# Mutating a minibinder against a Sulfurimonas transglycosylase

The target is a transglycosylase SLT domain-containing protein from an unclassified Sulfurimonas, and the sequence used here may be one domain of it.

Target sequence: MYYGLISQNDIYKAVDRVVECLGGGAAAKMLLLETSAAETDMGDAHDLTWNTGIGLMQFDKIGFDDVKIRTSQAKKQKVKECFGVDIDKVIHTDLRWSPLLSVIFARLKYLLVPNAIPNTIGGRAEYWKRWYNSSLGKGTPEHYLAMAQKNNLIA

The site combines a largely helical region of the target, from Phe83 to Ile104, with loops at the N-terminus and around Asp44. It offers hydrophobic side chains such as Val85, Trp97 and Leu101 beside the charged Asp94 and Arg96.

Starting minibinder, 67 residues: MITDRVSLSEELKIKRKAFKKAEEQGVDLDEFLGKLREKGIDLFDMAQELLTLSDDEVKARVREVNQ

Computed backbone of the complex, before any changes:
């Protein structure tokens, strides 16, 4: 496990806390867990040489800055109330060692998407590919499904 | 009970300062953070320790971890 994780249970705890704070229910919880599987094998992947993504949820600098610019003041205040952090004051490299911060940013990124989170894993695979995966020619809905299976996220 | 930790903001400041200190000493952070994880060493605990060390002691501590 990388990014300051000891076990996958740390990811489940972070996701539960973030969804409790920022909403989205079971669909958002599954999407965030599945995204962590697709992006970093739930923290087991260490290969940083092939893209500019940092942390559990693989944010590049552009995506990181976009979340800070486009997230409403109301949501930024909610993050401060729940977690004691001002996201305007964090830096991109903080994601290298804070899985909680990575999940906060991933939830905020998905909150910028006007479309509802699908209730099926197949729908979420397409949703992730369209709205989260910023690497051209990389990541596929099939990869998302395979990594979710590998990590026992499919009932 | 899990310890009542400092805020996430303060935790991030401590980690940032400590790992910058190590990086300034020529430490490969990707290797070092990977080794800490392999050994089950908490990153925040290591960050706090590194802030108490001299530059030479940081190099020695990192060498020990990377073994």
């Amino acid at each position: 496990m990388y990014y300051g994780l000891i076990s996958q249970n740390d990811i489940y705890k972070a996701v539960d806390r973030v969804v409790e704070c920022l909403g989205g229910g079971a669909a958002a919880k599954m999407l965030l867990l599945e995204t962590s599987a697709a992006e970093t094998d739930m923290g087991d992947a260490h290969d940083l040489t092939w893209n500019t993504g940092i942390g559990l949820m693989q944010f590049d600098k552009i995506g990181f800055d976009d979340v800070k610019i486009r997230t409403s003041q109301a949501k930024k205040q909610k993050v401060k109330e729940c977690f004691g952090v001002d996201i305007d004051k964090v830096i991109h490299t903080d994601l290298r060692w804070s899985p909680l911060l990575s999940v906060i940013f991933a939830r905020l990124k998905y909150l910028l998407v006007p479309n509802a989170i699908p209730n099926t894993i197949g729908g979420r695979a397409e949703y992730w590919k369209r709205w989260y995966n910023s690497s051209l020619g990389k990541g596929t809905p099939e990869h998302y499904l395979a990594m979710a299976q590998k990590n026992n996220l499919i009932a | 009970m899990i310890t009542d930790r400092v805020s996430l903001s303060e935790e991030l400041k401590i980690k940032r300062k400590a790992f910058k200190k190590a990086e300034e000493q020529g430490v490969d952070l990707d290797e070092f953070l990977g080794k800490l994880r392999e050994k089950g060493i908490d990153l925040f605990d290591m960050a706090q320790e590194l802030l108490t060390l001299s530059d030479d002691e940081v190099k020695a501590r990192v060498r020990e971890v990377n073994q």

All structures and binding effects described here are computed predictions, however plausible, and none has been measured. Each variant is built on and compared with the reference, the best design so far. Mutations are always in the binder.

## Leu33 to Ile

Changing Leu33 to Ile, in helix 2, comes out level with the starting design in the prediction. Leucine rests against the target's Arg96, while isoleucine touches both Arg96 and Trp97. The binder's Arg16 also gains packing against target Asp94. These additions bring no evident benefit, and Leu33 stays.

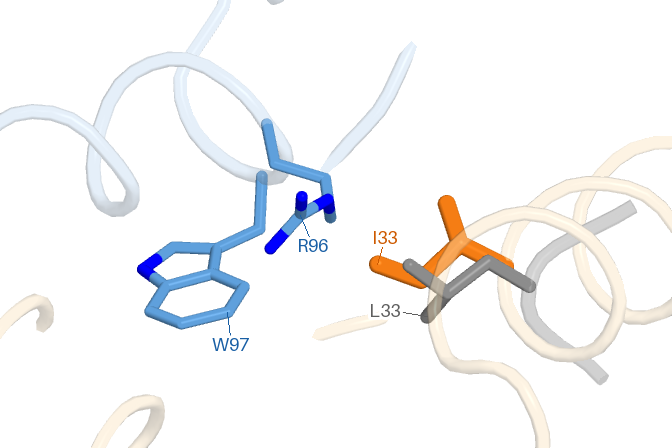
Leu33 to Ile near target Arg96 and Trp97, with the old side chain gray, the new one orange and target residues blue. The close-ups each come from a single predicted structure, whose polar contacts are dashed; some don't hold up in repeat predictions, and the text doesn't count them.

## Ser9 to Gly

With Ser9 changed to Gly in helix 1, the variant comes out ahead in the prediction. Serine only grazes the target's Gly84 and Val85, whereas glycine makes a backbone-to-backbone hydrogen bond with Gly84. The binder's Ser7 now also touches Gly84 and hydrogen bonds to its backbone. Removing the side chain probably lets the two chains approach more closely. This variant becomes the reference.

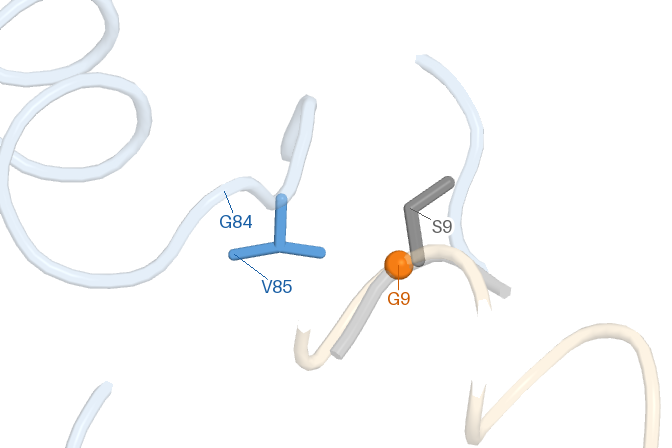
Ser9 to Gly beside target Gly84 and Val85.

## Met1 to Phe

Replacing the binder's Met1 with Phe leaves the prediction essentially unchanged. Neither residue holds a steady contact with the target from this terminal loop, so the aromatic ring has no apparent partner. Methionine is retained.

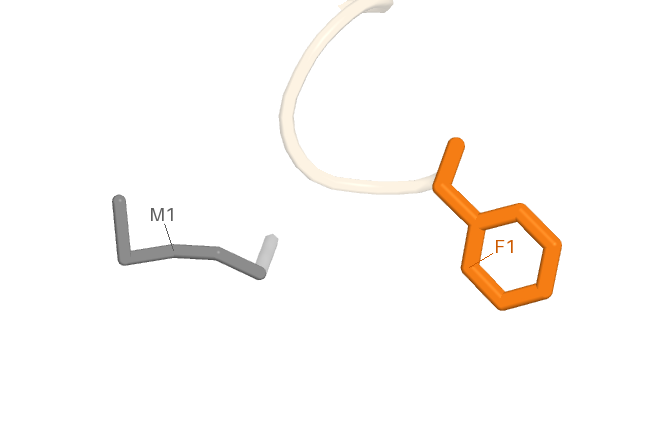
Met1 to Phe, with the old binder laid onto the new pose and no target residue close enough to draw.

## Lys17 to Glu and Gly34 to Ala

Together, Lys17 to Glu and Gly34 to Ala come out even with the reference in the prediction. Position 17, in helix 1, has no lasting target contact with either charge. In helix 2, Gly34 brushes the target's Tyr2, and alanine lacks even that. Both positions seem peripheral, and neither mutation is kept.

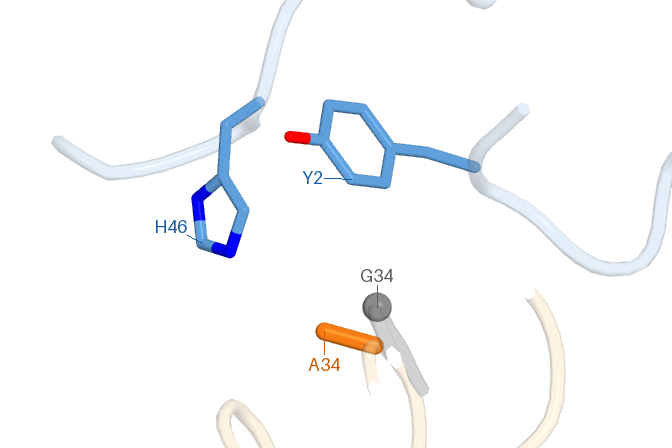
Gly34 to Ala with target Tyr2 and His46.

## Phe19 to Asp

Phe19 to Asp, in helix 1, comes out far behind in the prediction. Phenylalanine lies against the target's Trp97, but with aspartate the binder has no reliable placement. A short, charged side chain is probably a poor substitute for a ring that covers the broad indole surface. Phe19 stays.

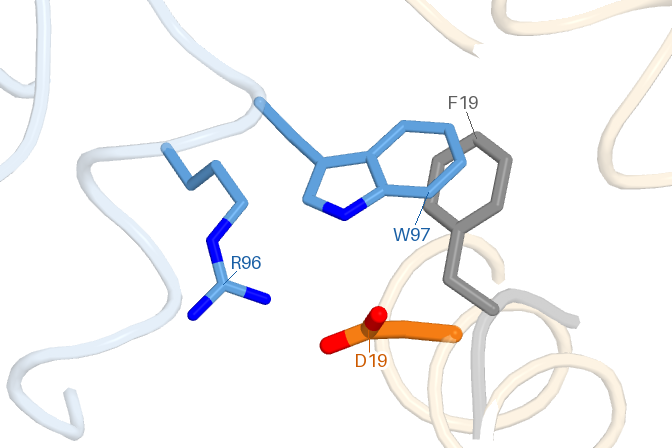
Phe19 to Asp near target Arg96 and Trp97.

## Leu12 to Arg

The prediction puts Leu12 to Arg far behind the reference. Leucine in helix 1 sits against the target's Asp94 and Leu101, and the arginine variant's binding position is uncertain. Although arginine could in principle pair with Asp94, the space probably suits a compact nonpolar group better than a long, charged one. The mutation is dropped.

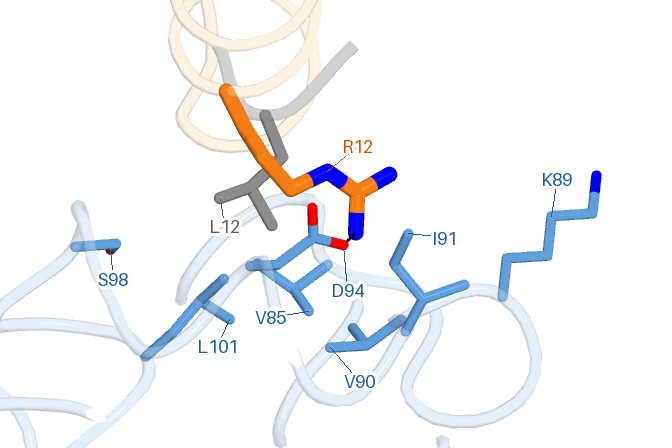
Leu12 to Arg among target residues including Val85, Asp94 and Leu101.

## Lys15 to Ile and Gly34 to Leu

The variant combining Lys15 to Ile and Gly34 to Leu comes out behind in the prediction. Lys15, in helix 1, lies along the target's Trp97 and hydrogen bonds to its backbone. Isoleucine keeps the packing but cannot form that bond. Position 34 trades a faint contact with target Tyr2 for one with Asp47, and the binder's Leu12 loses touch with target Leu101.

The missing hydrogen bond is a plausible cause, but the two mutations are not tested separately. Neither is carried forward.

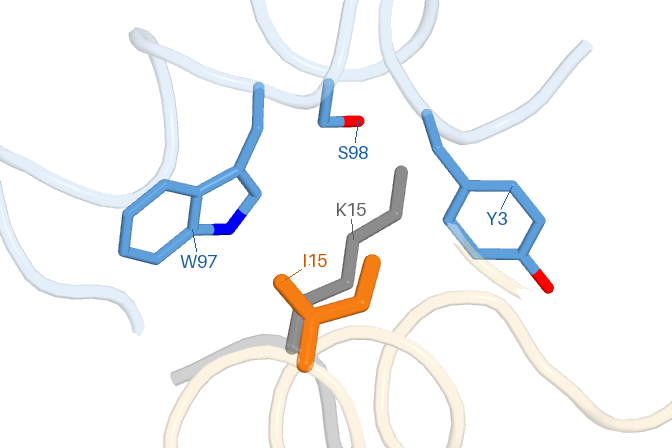
Lys15 to Ile with target Tyr3, Trp97 and Ser98.

## Asp4 to Glu

Asp4 to Glu makes no real difference in the prediction. The mutation lengthens an acidic side chain in the binder's opening loop, where neither version steadily engages the target. The reference keeps Asp4.

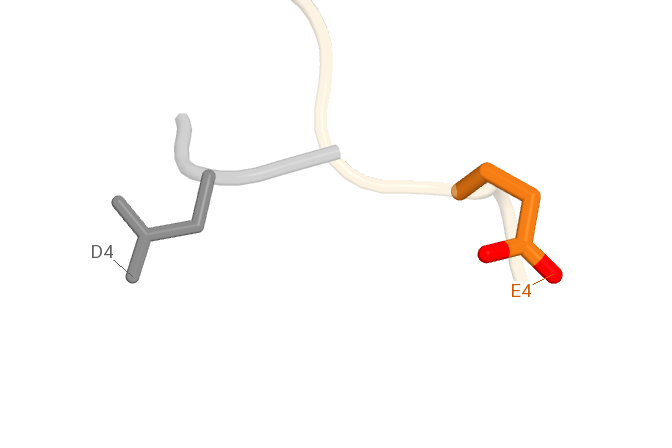
Asp4 to Glu, with the old binder laid onto the new pose and no target residue near enough to show.

## Ser7 to Thr

Exchanging Ser7 for Thr, just before helix 1, comes out level in the prediction. Both residues touch the target's Gly84 and hydrogen bond to its backbone. Threonine preserves the hydroxyl group, and its extra methyl appears to be tolerated without adding anything. Serine remains.

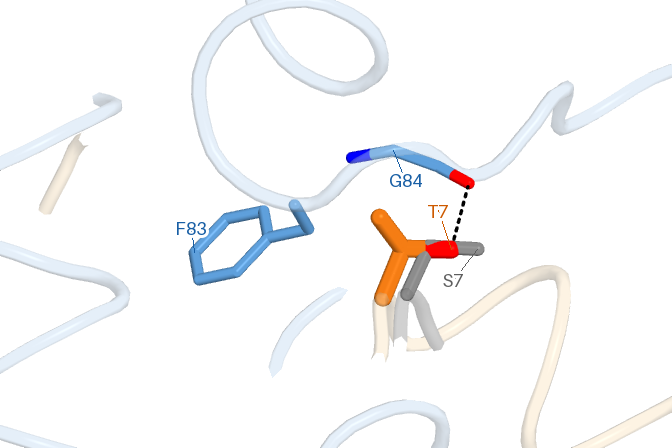
Ser7 to Thr beside target Phe83 and Gly84.

## Leu12 to Phe

When Leu12 becomes Phe, the design comes out far behind in the prediction. Leucine's fit against target Asp94 and Leu101 gives way to a complex with no dependable arrangement. Since both arginine and phenylalanine fare badly, hydrophobicity alone seems insufficient, and leucine's size and branched shape probably matter. Leu12 is kept.

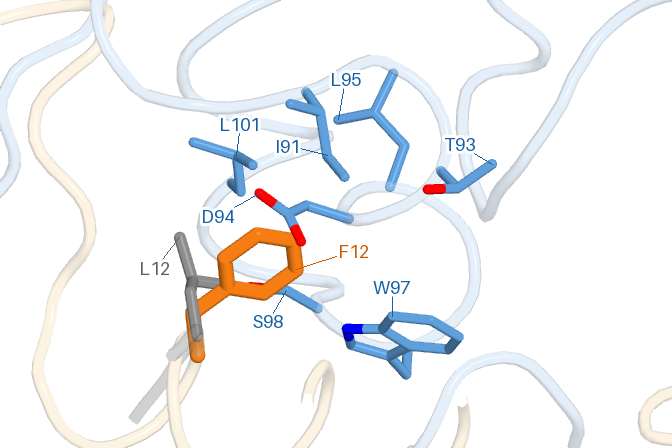
Leu12 to Phe, with the variant laid onto the earlier design's pose, near target Asp94, Trp97 and Leu101.

## Glu23 to Gly

In the prediction, Glu23 to Gly comes out about even with the reference. The helix 1 glutamate forms a salt bridge with the target's Arg96, while glycine has no steady contact. The binder's Leu33 picks up packing against Arg96, which may compensate, or the bridge may simply contribute little. The mutation is not adopted.

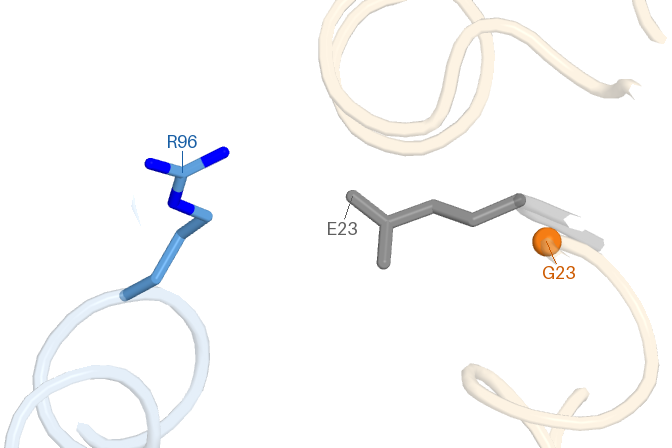
Glu23 to Gly next to target Arg96.

## Leu8 to Lys and Asp30 to Asn

Leu8 to Lys paired with Asp30 to Asn comes out far behind in the prediction. Leu8, in helix 1, nestles among the target's Phe83, Val85, Leu100 and Leu101, with a backbone hydrogen bond to Phe83. Asp30, in helix 2, touches target His46 and forms a salt bridge with Arg96.

The variant has no trustworthy pose. Placing a charge in the hydrophobic cluster is the likelier problem, though this pair cannot establish that. Both mutations are discarded.

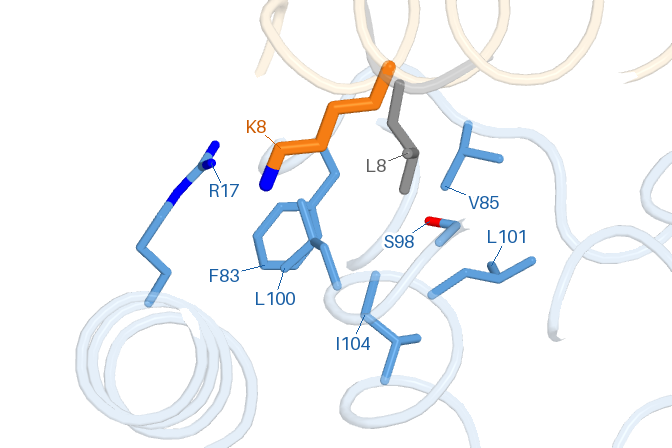
Leu8 to Lys, with the variant laid onto the earlier design's pose, among target Phe83, Val85, Leu100 and Leu101.

## Leu12 to Phe and Phe19 to His

Combining Leu12 to Phe with Phe19 to His also comes out far behind in the prediction. In the reference, Leu12 meets target Asp94 and Leu101, and Phe19 meets Trp97. The variant cannot be placed with confidence. Phe12 already causes a large setback alone, so this says little about the smaller, more polar histidine ring at position 19. The reference stands.

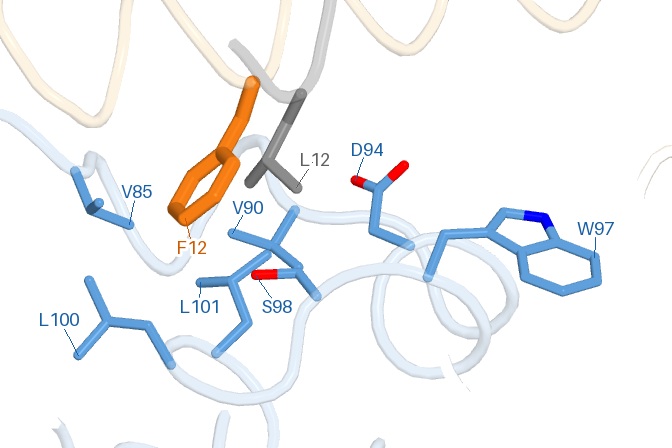
Leu12 to Phe surrounded by target residues including Asp94, Trp97 and Leu101.

## Arg37 to Met

For Arg37 to Met, in helix 2, the prediction is about level. Arginine touches the target's Met1 and hydrogen bonds to its backbone. Methionine cannot donate that bond and only skims the target from Tyr2 to Leu5, while the binder shifts position. This edge of the interface seems to tolerate more than one arrangement. Arg37 stays.

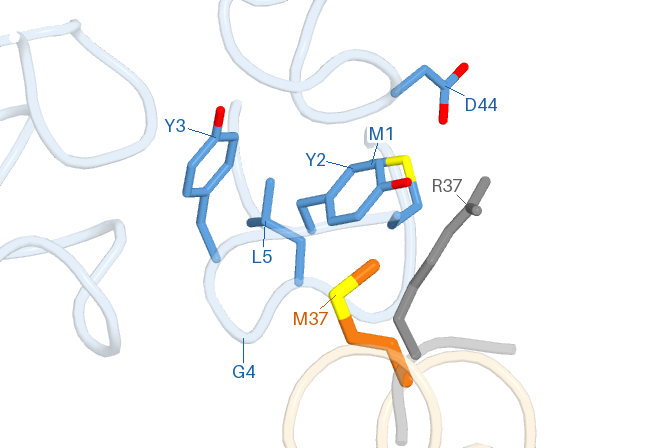
Arg37 to Met beside target Met1 through Leu5 and Asp44.

## Leu8 to Trp

Enlarging Leu8 to Trp comes out far behind in the prediction. Leucine fits among target Phe83, Val85, Leu100 and Leu101, whereas the tryptophan variant finds no convincing position. The indole is probably too bulky. Taken with the lysine variant, this suggests a pocket that needs both nonpolar character and moderate size. Leucine is retained.

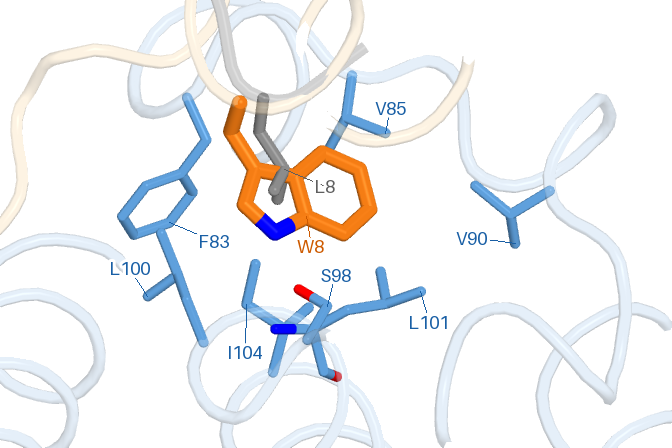
Leu8 to Trp, with the variant laid onto the earlier design's pose, near target Phe83, Val85, Leu100 and Ile104.

## Asp30 to Gln

Asp30 to Gln comes out on a par with the reference in the prediction. Glutamine keeps the contact with target His46, gives up the salt bridge with Arg96, and both touches and hydrogen bonds to Trp50. The charge therefore looks dispensable, which adds to the suspicion that Lys8 drives the earlier paired loss. The mutation is not kept.

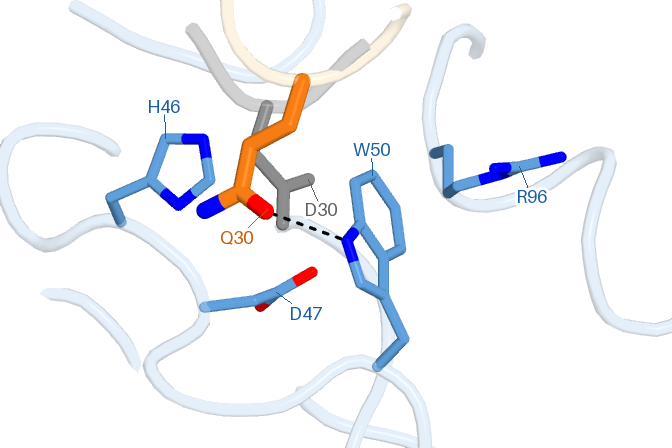
Asp30 to Gln with target His46, Asp47, Trp50 and Arg96.

## Leu12 to His and Arg16 to Asn

With Leu12 changed to His and Arg16 to Asn, the variant comes out far behind in the prediction. In the reference, Leu12 contacts target Asp94 and Leu101. One helical turn away, Arg16 lies against target Ile91 and Trp97 and forms a salt bridge with Asp94.

No reliable complex emerges. Histidine may fit poorly, like the other replacements for Leu12, and asparagine lacks arginine's reach and charge. Their shares of the loss are unknown, and neither is adopted.

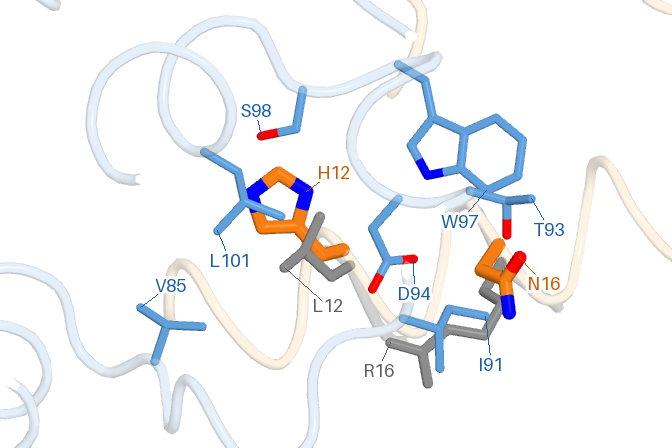
Leu12 to His and Arg16 to Asn, with the variant laid onto the earlier design's pose, near target Ile91, Asp94, Trp97 and Leu101.

## Leu33 to Phe

Leu33 to Phe comes out ahead in the prediction. In the current reference, leucine only just reaches the target's Trp97, while phenylalanine packs against it. The gain comes despite the binder's Arg37 losing its hydrogen bond to the backbone of target Met1.

Isoleucine also reaches Trp97 in the earlier variant, without benefit, so the broader aromatic surface may be what counts. Phe33 joins Gly9 in the new reference.

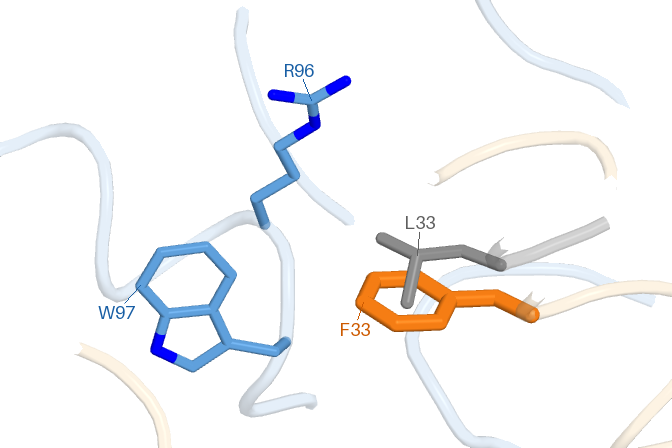
Leu33 to Phe beside target Arg96 and Trp97.

## Ile2 to Phe and Lys20 to Glu

The prediction places Ile2 to Phe with Lys20 to Glu ahead of the reference. Position 2, in the opening loop, has no steady target contact before or after. In helix 1, Lys20 grazes the target's Ile91 and Thr93, and glutamate adds only a faint touch on Trp97. Meanwhile, the binder's Leu29 loses its packing on target Arg96, and Asp30 loses its salt bridge to it.

These contacts do not explain the gain, and neither mutation can be credited alone. Both are carried forward.

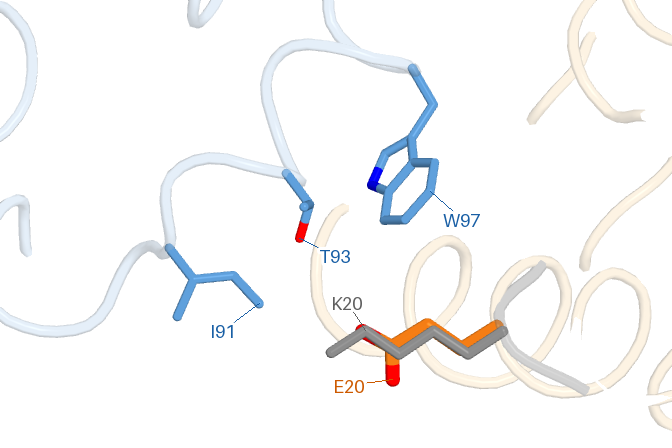
Lys20 to Glu near target Ile91, Thr93 and Trp97.

## The resulting design

The best design carries Ile2 to Phe, Ser9 to Gly, Lys20 to Glu and Leu33 to Phe. It comes out far ahead of the start in the prediction, with a confidently modelled interface.

Final sequence: MFTDRVSLGEELKIKRKAFEKAEEQGVDLDEFFGKLREKGIDLFDMAQELLTLSDDEVKARVREVNQ

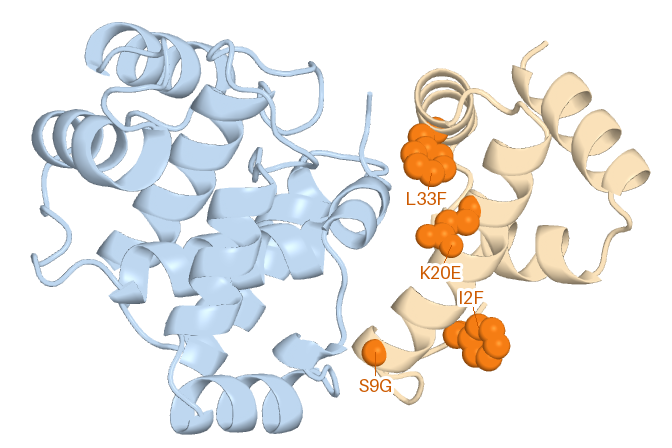
The whole final complex, with the target pale blue, the binder pale orange and side chains that differ from the start as orange spheres.

## What this target wants from a binder

The predictions favor leucine at binder positions 8 and 12, the first against target Phe83, Val85 and Leu100, and the second against Asp94 and Leu101. Beside them, they favor glycine at position 9 and a small hydroxyl side chain at position 7, both hydrogen bonding to the backbone of target Gly84.

They also favor surrounding the target's Trp97, with phenylalanines at binder positions 19 and 33. Lys15 and Arg16 add packing there, along with a hydrogen bond to Trp97's backbone and a salt bridge to target Asp94, respectively. Both look worth keeping, although each is changed only alongside another mutation. The binder's Leu43, in helix 3, also touches Trp97 but is untested.

Binder positions 23, 30 and 37 appear more forgiving, since each can give up a polar contact without a predicted penalty. The predictions argue most strongly against bulky rings or charges at positions 8 and 12, and against replacing the ring at position 19 with a short acidic side chain.